# Reading a Binder Interface on a DUF6933 Domain

The target is a DUF6933 domain-containing protein from Oscillospiraceae, and the binder is a 63-residue miniprotein.

Target sequence: MELGLIFPLQRFLHQKPPPYGSEIGRYFCWDLHVIQLRGRNCLLAVQCHSRYAFVRFDVPGLLWADLPGLFRAGLTDSLTAAGFGPAKIEAYLQTAGEVRLTRTHGRREVAFLNRAWEDVLALDTCLDASGRKRNNPWPI

Starting binder sequence: MKSAVIFIILPDGDVYVLPIKEGEKPSESDFSPADGAKELYKTEEGRKIYEKMKEILDKIVEQ

In silico complex, binder last:
């Protein structure tokens, strides 16, 4: 499993620049960002082949220390919600194997990651501007 | 936009779906609990993303 860290995420984690990715196929390659939504730190992940995207909202600082675990749990919940069975999800994670932190997997992948970020941020602004009652659908 | 649907996982494990409609801003009414496979099929782009992700998972579980 290759987790490509965009530069803001490397800085957020206080990581040294990771090595370039080495996977020839992109089936086990994801590019990750740390974004702010409602003033909370969130994990954004985008699959480098399918462009499947998910966000983990409001990640506590403690969980960032286990980025592999943080990612796998989010992926499992997202794919379950998308209708994929637990056996297929488990097989994907087992076949993907040990997590390696890498640089992002290319300019196209970074552009898609940043576009997904812009789309999610539009929701944050719209929630504030929508005149939604004082009830916040976010758990904060 | 390139992404048709984004899954948003809350700290308690609940999953919300944000459908991305080209040329439209998302609203509070668009932000709903997950009905993920159905939401992915609503647009050509979402369908392509799902089919590619399914291809990956199916190819790995070849038995």
């Amino acid at each position: 499993m290759e987790l490509g860290l965009i530069f803001p995420l490397q800085r957020f984690l206080h990581q040294k620049p990771p090595p370039y990715g080495s996977e020839i196929g992109r089936y086990f390659c994801w590019d990750l960002h740390v974004i702010q939504l409602r003033g909370r730190n969130c994990l954004l992940a985008v699959q480098c082949h399918s462009r499947y995207a998910f966000v983990r909202f409001d990640v506590p600082g403690l969980l960032w220390a286990d980025l592999p675990g943080l990612f796998r749990a989010g992926l499992t919940d997202s794919l379950t919600a998308a209708g994929f069975g637990p056996a297929k999800i488990e097989a994907y994670l087992q076949t993907a194997g040990e997590v390696r932190l890498t640089r992002t997997h290319g300019r196209r992948e970074v552009a898609f990651l940043n576009r997904a970020w812009e789309d999610v941020l539009a929701l944050d602004t719209c929630l504030d501007a929508s005149g939604r009652k004082r009830n916040n659908p976010w758990p904060i | 936009m390139k992404s048709a649907v984004i899954f948003i996982i809350l700290p308690d494990g609940d999953v919300y779906v944000l459908p991305i409609k080209e040329g439209e801003k998302p609203s509070e009414s668009d932000f709903s609990p997950a009905d993920g496979a159905k939401e992915l099929y609503k647009t050509e782009e979402g369908r392509k993303i799902y089919e590619k992700m399914k291809e990956i998972l199916d190819k790995i579980v070849e038995q």

Every structure and every outcome here is computed; the binding effects are plausible, but none has been measured.

## The site

The target offers a strand, Tyr52 to Phe57, flanked by helices. The binder's first strand, residues 5 to 10, runs alongside it: binder Phe7 and Ile9 share backbone hydrogen bonds with target Val55 and Phe57. Ile6 faces Phe54, Ala116 and Val120, while Phe7 reaches Tyr52, Ala81 and Ala82. The binder's helix, roughly residues 45 to 61, covers a second greasy patch around Tyr27, Phe84 and Tyr92, and its Asp58 pairs with target Lys88. Charged target residues, including Asp119, Arg132 and Lys133, lie around the rim.

Each variant below is compared with the parent sequence, meaning the best design so far.

## M1W + I20N + I56F + L57F

What happens when two helix residues facing Tyr92 become Phe, while Met1 becomes Trp and loop residue Ile20 becomes Asn?

Result: this variant is expected to be a weaker binder, so the parent sequence stays. Phe56 keeps Tyr27 and Tyr92 and gains Phe28, but loses His49. Phe57 keeps Phe84 and Tyr92 and adds Leu79 and Lys88. Asn20 loses Ile20's contact with Asp119, and Trp1 touches the target only lightly. The helix gains contacts overall, so they do not explain the drop.

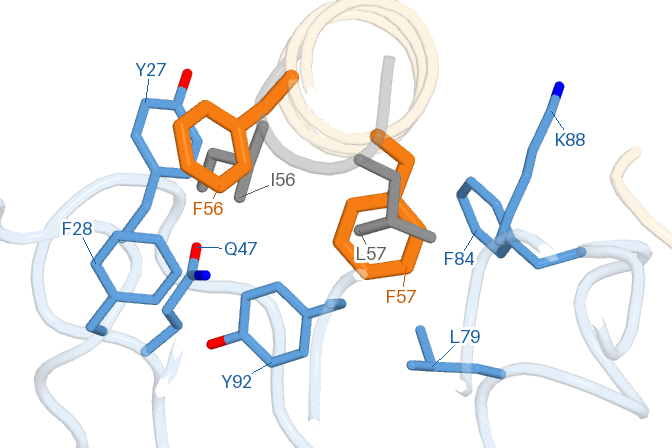
Close-up of I56F and L57F, with the old side chains gray, the new ones orange and target residues such as Tyr27, Phe84 and Tyr92 blue. These views use one predicted model apiece and draw its polar contacts as dashes; the discussion ignores those that don't recur across predictions.

## I6V + F7Y + M53P + K59S

Two neighbors in the binder's first strand change, Ile6 to Val and Phe7 to Tyr. In the helix, Met53 becomes Pro and Lys59 becomes Ser. How does the variant compare?

Result: it ranks far lower in the predictions, and the parent sequence is kept. Val6 still meets Phe54 and Val120 but loses Ala116. Tyr7 keeps its strand pairing and most of its neighbors. Met53 touches Ser50, Tyr52, Phe84 and Tyr92; Pro53 loses Ser50 and Tyr92. Ser59 still reaches Tyr27. Proline fits poorly inside a helix, which may account for part of the fall.

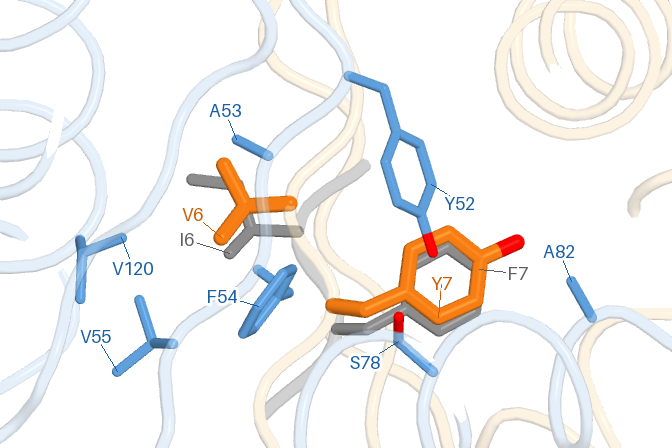
Close-up of I6V and F7Y beside target residues including Tyr52, Phe54, Val55 and Val120.

## S3P + I60V

Loop residue Ser3 sits against target Phe112, and helix residue Ile60 sits among Phe28, Ala91, Tyr92 and Thr95. What if they become Pro and Val?

Result: the variant is expected to be a stronger binder, and both mutations carry forward into a new parent sequence. Pro3 keeps Phe112 and adds Ala116. Val60, one carbon smaller, keeps all four of Ile60's neighbors. Nearby, Met1 now meets Phe112 and Lys2 forms a salt bridge with Asp119. Pro3's apolar ring may suit Phe112 and Ala116, but the two mutations are not tested apart.

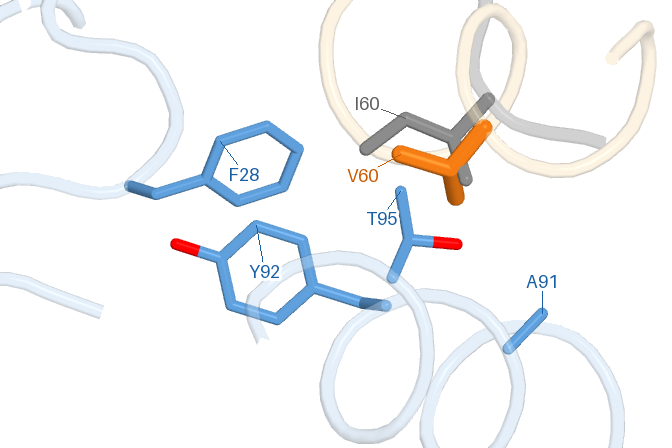
Close-up of I60V with target residues Phe28, Ala91, Tyr92 and Thr95.

## K2A + P26A + S27E + K59E

Lys2 pairs with target Asp119, Pro26 rests on Ala122 and Leu123, Ser27 has no steady contact, and Lys59 lies on Tyr27. What do Ala, Ala, Glu and Glu do in their places?

Result: this variant ranks lower by prediction, leaving the parent sequence in place. Ala2 and Ala26 both lose their target contacts, and Glu27 gains none. Glu59 stays on Tyr27 and adds a hydrogen bond to it. The smaller Ala26 probably leaves Ala122 and Leu123 less well covered, though its share of the loss is unknown.

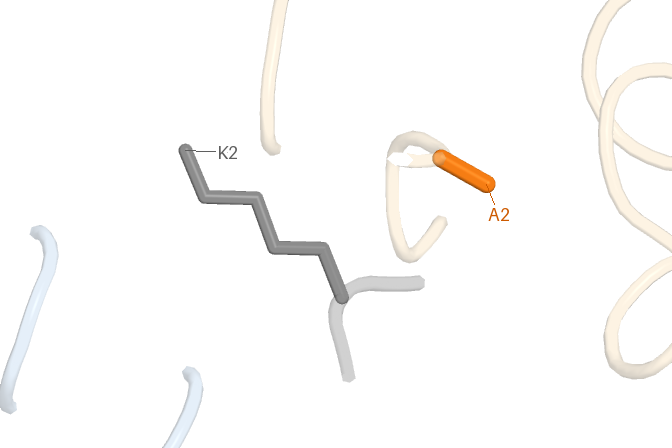
Close-up of K2A, with the old binder laid onto the new pose and no target residue close enough to be drawn.

## I6Q + L10I + V61L + Q63N

Ile6 faces Phe54, Ala116 and Val120; Leu10, at the end of the same strand, meets Phe57. Can Gln and Ile serve there, with Leu at helix position 61 and Asn at position 63?

Result: the prediction is a far weaker binder, and the parent sequence stands. The binder shifts on the target. Gln6 only grazes Val55 and Arg56, and Ile10 loses Phe57. Leu61 keeps Lys88 and gains Ala91, while Asn63 finds no steady contact. A polar Gln is likely a poor match for the apolar surface that Ile6 covers.

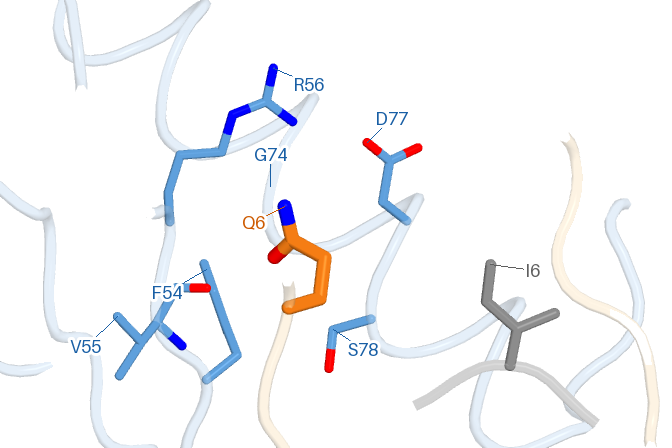
Close-up of I6Q, with the old binder laid onto the new pose, near target residues including Phe54, Val55 and Arg56.

## I6L + L10T + D12M + K54R

Here Ile6 becomes Leu, which is equally greasy but differently branched. Leu10 becomes Thr, Asp12 (paired with target Arg132) becomes Met, and Lys54 on the helix becomes Arg. Is the interface preserved?

Result: the variant is expected to be a weaker binder, and none of its mutations is kept. Leu6 holds Val120 but trades Phe54 and Ala116 for Ala53 and Asp119. Thr10 swaps Phe57 for Gly131, and Arg54 stays on Phe84. Met12 has no steady contact; being uncharged, it cannot replace the salt bridge to Arg132, a likely part of the cost.

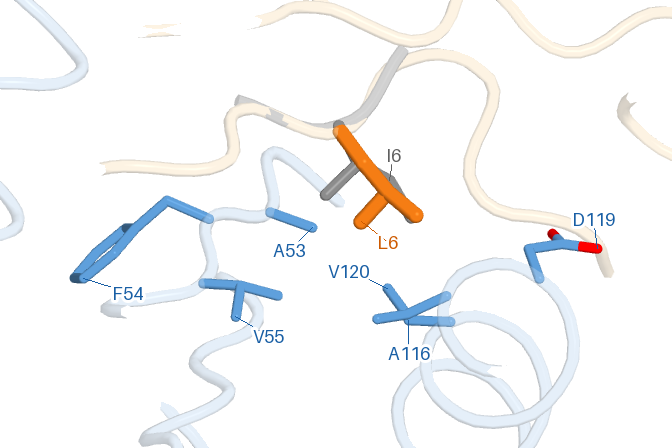
Close-up of I6L with target residues including Phe54, Ala116, Asp119 and Val120.

## I9E + E28K + S29I + A34G

Ile9 lies among target Phe54, Arg56, Gly74, Asp77 and Ser78, and Glu28 contacts Lys133. What follows from Glu at 9 and Lys at 28, with Ile at 29 and Gly at 34?

Result: it ranks lower in the predictions, so the parent sequence remains. The binder shifts, and Glu9 merely brushes Phe57, without the backbone pairing that Ile9 had. Lys28 and Ile29 make no steady contact, though Gly34 gains a backbone hydrogen bond with Ala81. Placing a negative charge where Ile9 sat, near Asp77, is a plausible source of trouble.

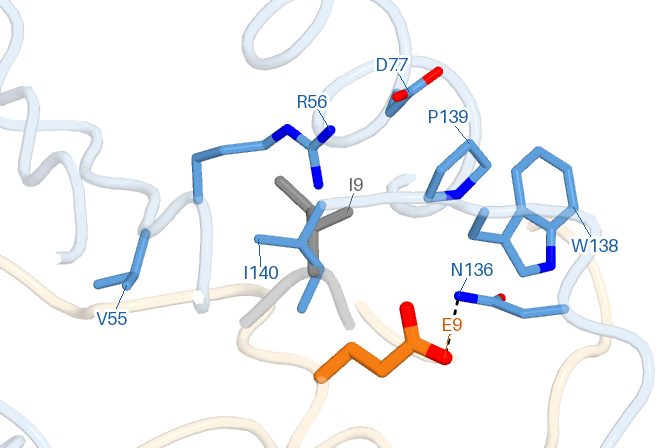
Close-up of I9E with target residues including Val55, Arg56, Asp77 and Trp138.

## F7W + I20R + S29A + A37I

Would a larger aromatic ring serve at position 7, against Tyr52, Phe54, Ser78, Ala81 and Ala82? The same variant puts Arg at 20, Ala at 29 and Ile at 37.

Result: it is predicted to be a weaker binder than the parent sequence, which is retained. Trp7 keeps its strand pairing and every neighbor but Ala81. Arg20 even gains a salt bridge with Asp119, while Ala29 and Ile37 lose light contacts. Away from these mutations, Lys2's salt bridge and Pro3's contacts disappear. Trp may simply be too bulky beside the two alanines.

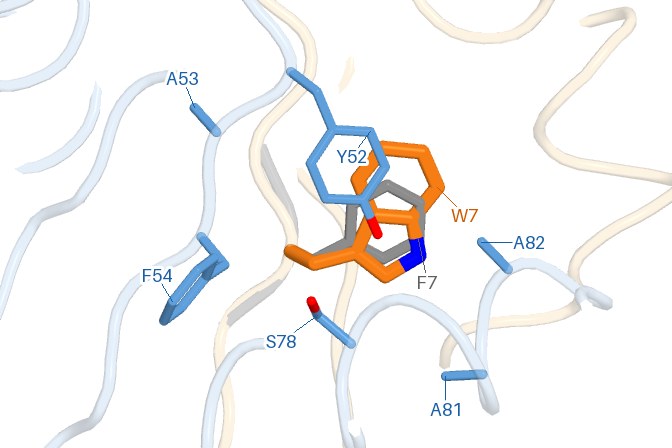
Close-up of F7W with target residues including Tyr52, Phe54, Ala81 and Ala82.

## F7I + G36I + I56M + L57H

Phe7 now becomes Ile, and Gly36, which shares a backbone hydrogen bond with Ala81, also becomes Ile. On the helix, Ile56 becomes Met and Leu57 becomes His. Does the binder still dock?

Result: this variant ranks far lower by prediction, and the parent sequence is unchanged. The model settles on no dependable placement, so there are no new contacts to compare. One possible factor is His57, more polar than the Leu that rests on Phe84 and Tyr92, but any of the four could be responsible.

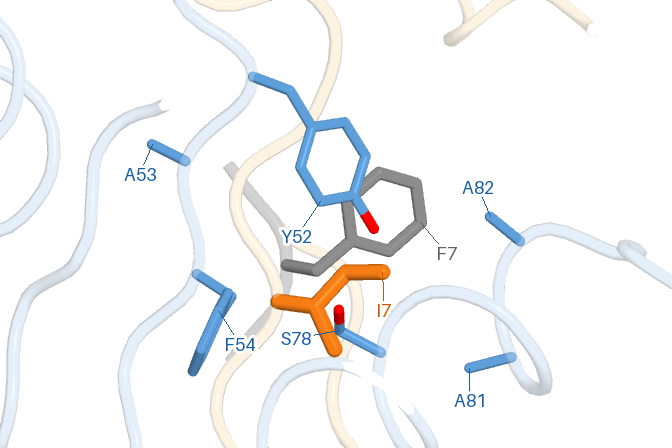
Close-up of F7I with target residues including Tyr52, Phe54, Ala81 and Ala82.

## S27E + D30S

Two loop residues without steady contacts change: Ser27 gains a negative charge and Asp30 loses one. Does the rim respond?

Result: the variant is expected to bind more weakly, and the parent sequence stays. Glu27 lightly touches Cys126 and Lys133, and Ser30 also brushes Lys133. Elsewhere, Leu10, Asp14 and Tyr16 gain Arg132, but Met1 and Pro3 lose Phe112 and Lys2 loses its salt bridge. How two loop mutations would cause those distant losses is not clear from the contacts.

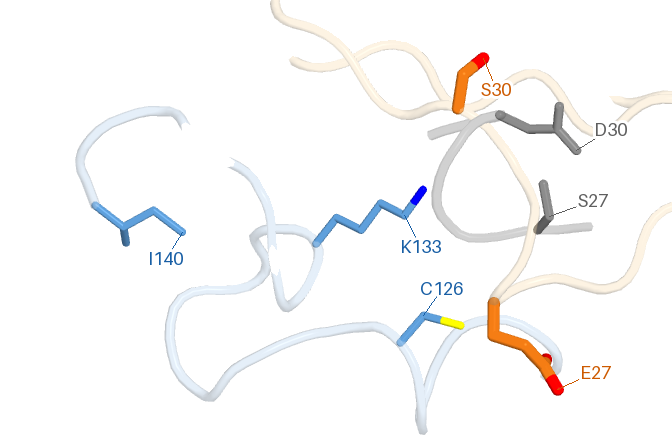
Close-up of S27E and D30S with target residues Cys126, Lys133 and Ile140.

## P11E + I20M

Pro11 rests on target Phe57 and Asp58, and Ile20 on Asp119. How do Glu and Met compare?

Result: the variant ranks lower in the predictions, so neither mutation is adopted. Met20 keeps Asp119. Glu11 loses the packing against Phe57 and sits close to Asp58. Two negative charges side by side repel, which probably contributes to the loss.

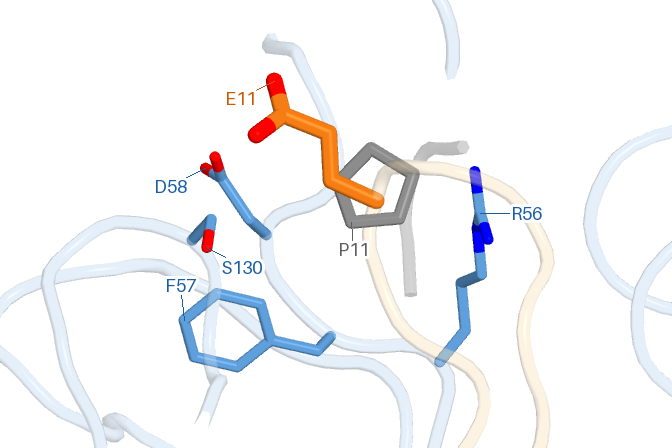
Close-up of P11E with target residues Arg56, Phe57, Asp58 and Ser130.

## F7T + L10I + V15I + A37Q

What if Phe7 becomes the small, polar Thr, while Leu10 and Val15 become Ile and Ala37 becomes Gln?

Result: a weaker binder is expected, and the parent sequence holds. Thr7 gains a hydrogen bond to Ser78 but gives up Tyr52, Phe54, Ala81 and Ala82, along with part of the strand pairing. Ile10 keeps Phe57 and adds Gly131; Ile15 touches Ala81 more lightly. Thr has no ring to fill the space of Phe7, and one new hydrogen bond may not make up for that.

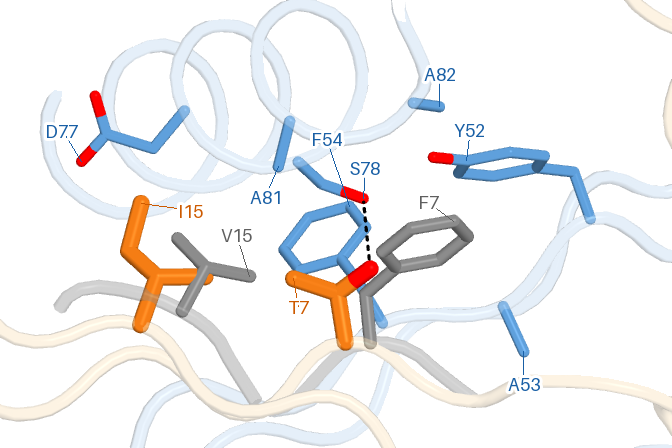
Close-up of F7T and V15I with target residues including Tyr52, Phe54, Ser78 and Ala81.

## F7W + D12Q + V15F + K54W

Trp returns at position 7, now with Gln at 12, Phe at 15 and Trp at 54. Does adding three aromatic rings help?

Result: the variant ranks far lower by prediction, and the parent sequence is kept. Trp7 gains a hydrogen bond to Tyr52 but loses Ser78 and its pairing with Ala53. Phe15 stays on Ala81 and Trp54 on Phe84. Gln12 only grazes Arg132; lacking a charge, it cannot form Asp12's salt bridge, which may be one part of the large drop.

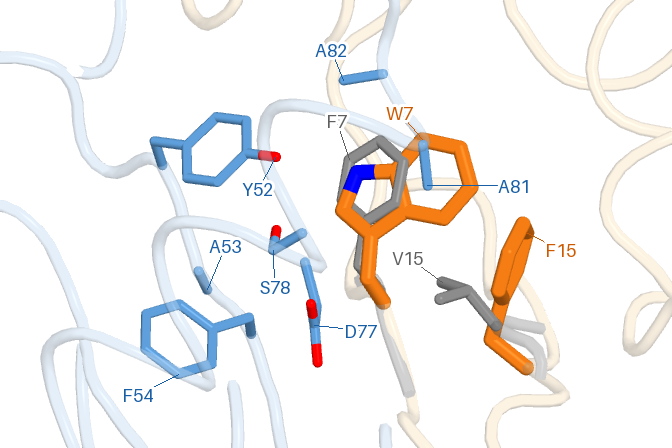
Close-up of F7W and V15F with target residues including Tyr52, Phe54, Ala81 and Ala82.

## V15A + L57G

Two apolar side chains are trimmed: Val15, on target Ala81, to Ala, and Leu57, on Phe84 and Tyr92, to Gly. How much do they matter?

Result: this variant is expected to be a weaker binder, and the parent sequence stays. Ala15 touches Ala81 only lightly, and Gly57 loses both aromatic neighbors, keeping a faint contact with Lys88. The lost side-chain bulk, greatest at position 57, is a reasonable explanation.

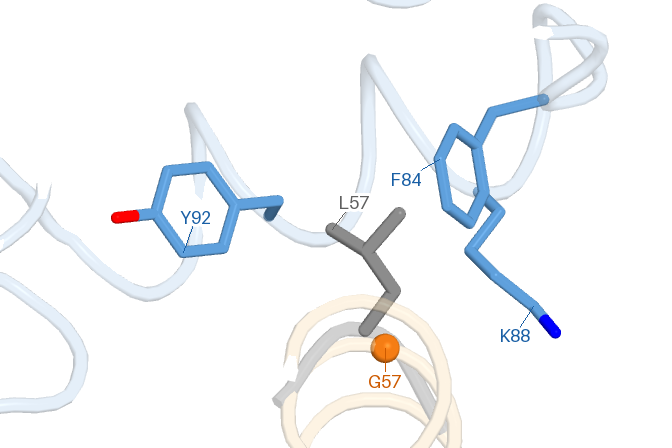
Close-up of L57G with target residues Phe84, Lys88 and Tyr92.

## P3T + I20P

Pro3 lies on Phe112 and Ala116. What happens when it becomes Thr, with Pro introduced at position 20?

Result: the variant ranks lower in the predictions, and Pro3 remains in the parent sequence. Thr3 leaves Phe112 and Ala116 for a hydrogen bond with Asp119. Pro20 has no steady contact, and Lys2 loses its salt bridge. The polar Thr may suit Phe112 and Ala116 less well than Pro, though Pro20 could matter equally.

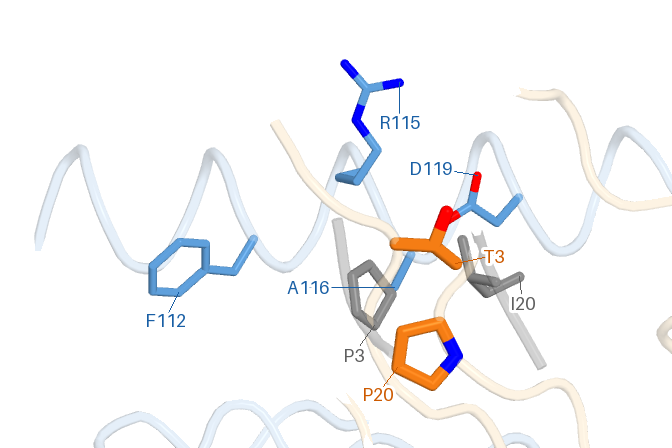
Close-up of P3T and I20P with target residues Phe112, Arg115, Ala116 and Asp119.

## K2P + V5L + F31L + G36E

This variant removes Lys2's charge, enlarges Val5 at the start of the strand, replaces Phe31 with the smaller Leu against Leu123, Leu127 and Lys133, and puts Glu at Gly36. Better or worse?

Result: it is expected to be a stronger binder, and all four mutations join the parent sequence. Pro2 gives up Asp119 and rests on Arg51. Leu5 gains a backbone hydrogen bond with Ala53. Leu31 keeps Leu123 and Lys133 but loses Leu127, and Glu36 loses the backbone bond to Ala81. Leu10 and Tyr16 now reach Arg132. The extra strand pairing at Leu5 may help, but no single mutation can be credited.

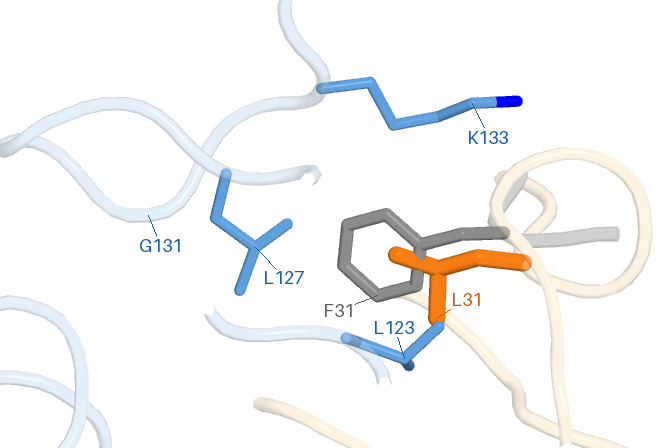
Close-up of F31L with target residues Leu123, Leu127, Gly131 and Lys133.

## S27E + P33K

Glu27 is tried again, in the new parent sequence, beside Lys in place of Pro33. Does either charge find a partner?

Result: the variant ranks about level with its parent by prediction, which therefore stays. Glu27 brushes Leu123 just as Ser27 does, and Lys33, like Pro33, has no steady contact. Tyr16 loses Arg132 and Lys133, while Ala34 gains Ala81. With little direct contact at either site, a near-neutral outcome is unsurprising.

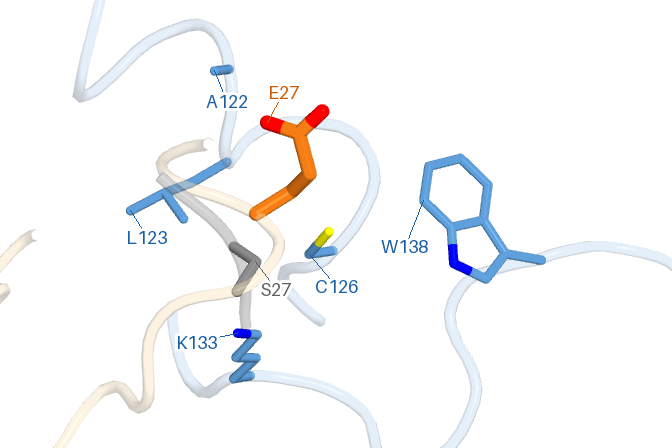
Close-up of S27E with target residues including Leu123, Cys126 and Lys133.

## F7W + D12Q + Y16E + Y50F

Trp7 and Gln12 reappear, joined by Glu at 16 and Phe at 50. In the parent sequence, the side chains of Tyr16 and Tyr50 hydrogen-bond to the target backbone at Lys133 and Ala82. What changes?

Result: the prediction is a far weaker binder, and the parent sequence stands. Trp7 gains several contacts, including Phe54, Ser78 and Ala81. Gln12 loses the salt bridge to Arg132, Glu16 keeps only Lys133, and Phe50 keeps Phe84 but loses Ala82. Phe lacks Tyr's hydroxyl and cannot replace its hydrogen bond, a likely contributor among several.

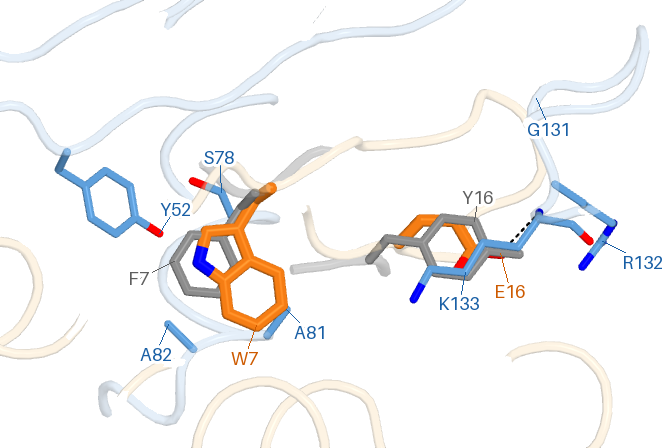
Close-up of F7W and Y16E with target residues including Tyr52, Ala82, Arg132 and Lys133.

## The best design

The best-ranked sequence is the K2P + V5L + F31L + G36E variant, which also carries S3P and I60V. It is predicted to be a far stronger binder than the starting design.

Final binder sequence: MPPALIFIILPDGDVYVLPIKEGEKPSESDLSPADEAKELYKTEEGRKIYEKMKEILDKVVEQ

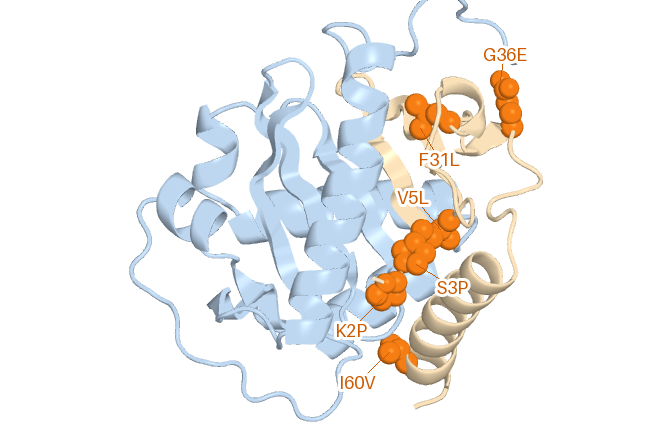
The whole final complex, with the target pale blue, the binder pale orange and the side chains that differ from the start shown as orange spheres.

## What this target wants from a binder

The predictions favor a strand laid along target residues 53 to 57, with apolar side chains at its core. Ile6 is best left alone: Val, Leu and Gln all appear in lower-ranked variants. Phe7 likewise outranks every variant carrying Tyr, Trp, Ile or Thr, even when Trp gains contacts. Ile9 should stay apolar, since the one variant with Glu there ranks lower.

On the helix, the favored residues are Ile56, Leu57 and Val60 against Tyr27, Phe28, Phe84 and Tyr92. Variants with a larger, polar or missing side chain at 57 all rank lower, and proline at 53 is a risk. Tyr50 appears worth keeping for its hydrogen bond.

At the rim, charge should be complementary: Asp12 facing Arg132 and Asp58 facing Lys88, with no acid at position 11 beside Asp58. Pro3 is favored near the start of the chain, whereas Lys2's salt bridge proves dispensable in the best design. Position 27 offers little leverage.

Nearly all these mutations were tested in groups, so each lesson is a lean rather than a proof. More contacts did not reliably mean a better predicted binder; keeping the apolar core and the matched charges is the safer guide.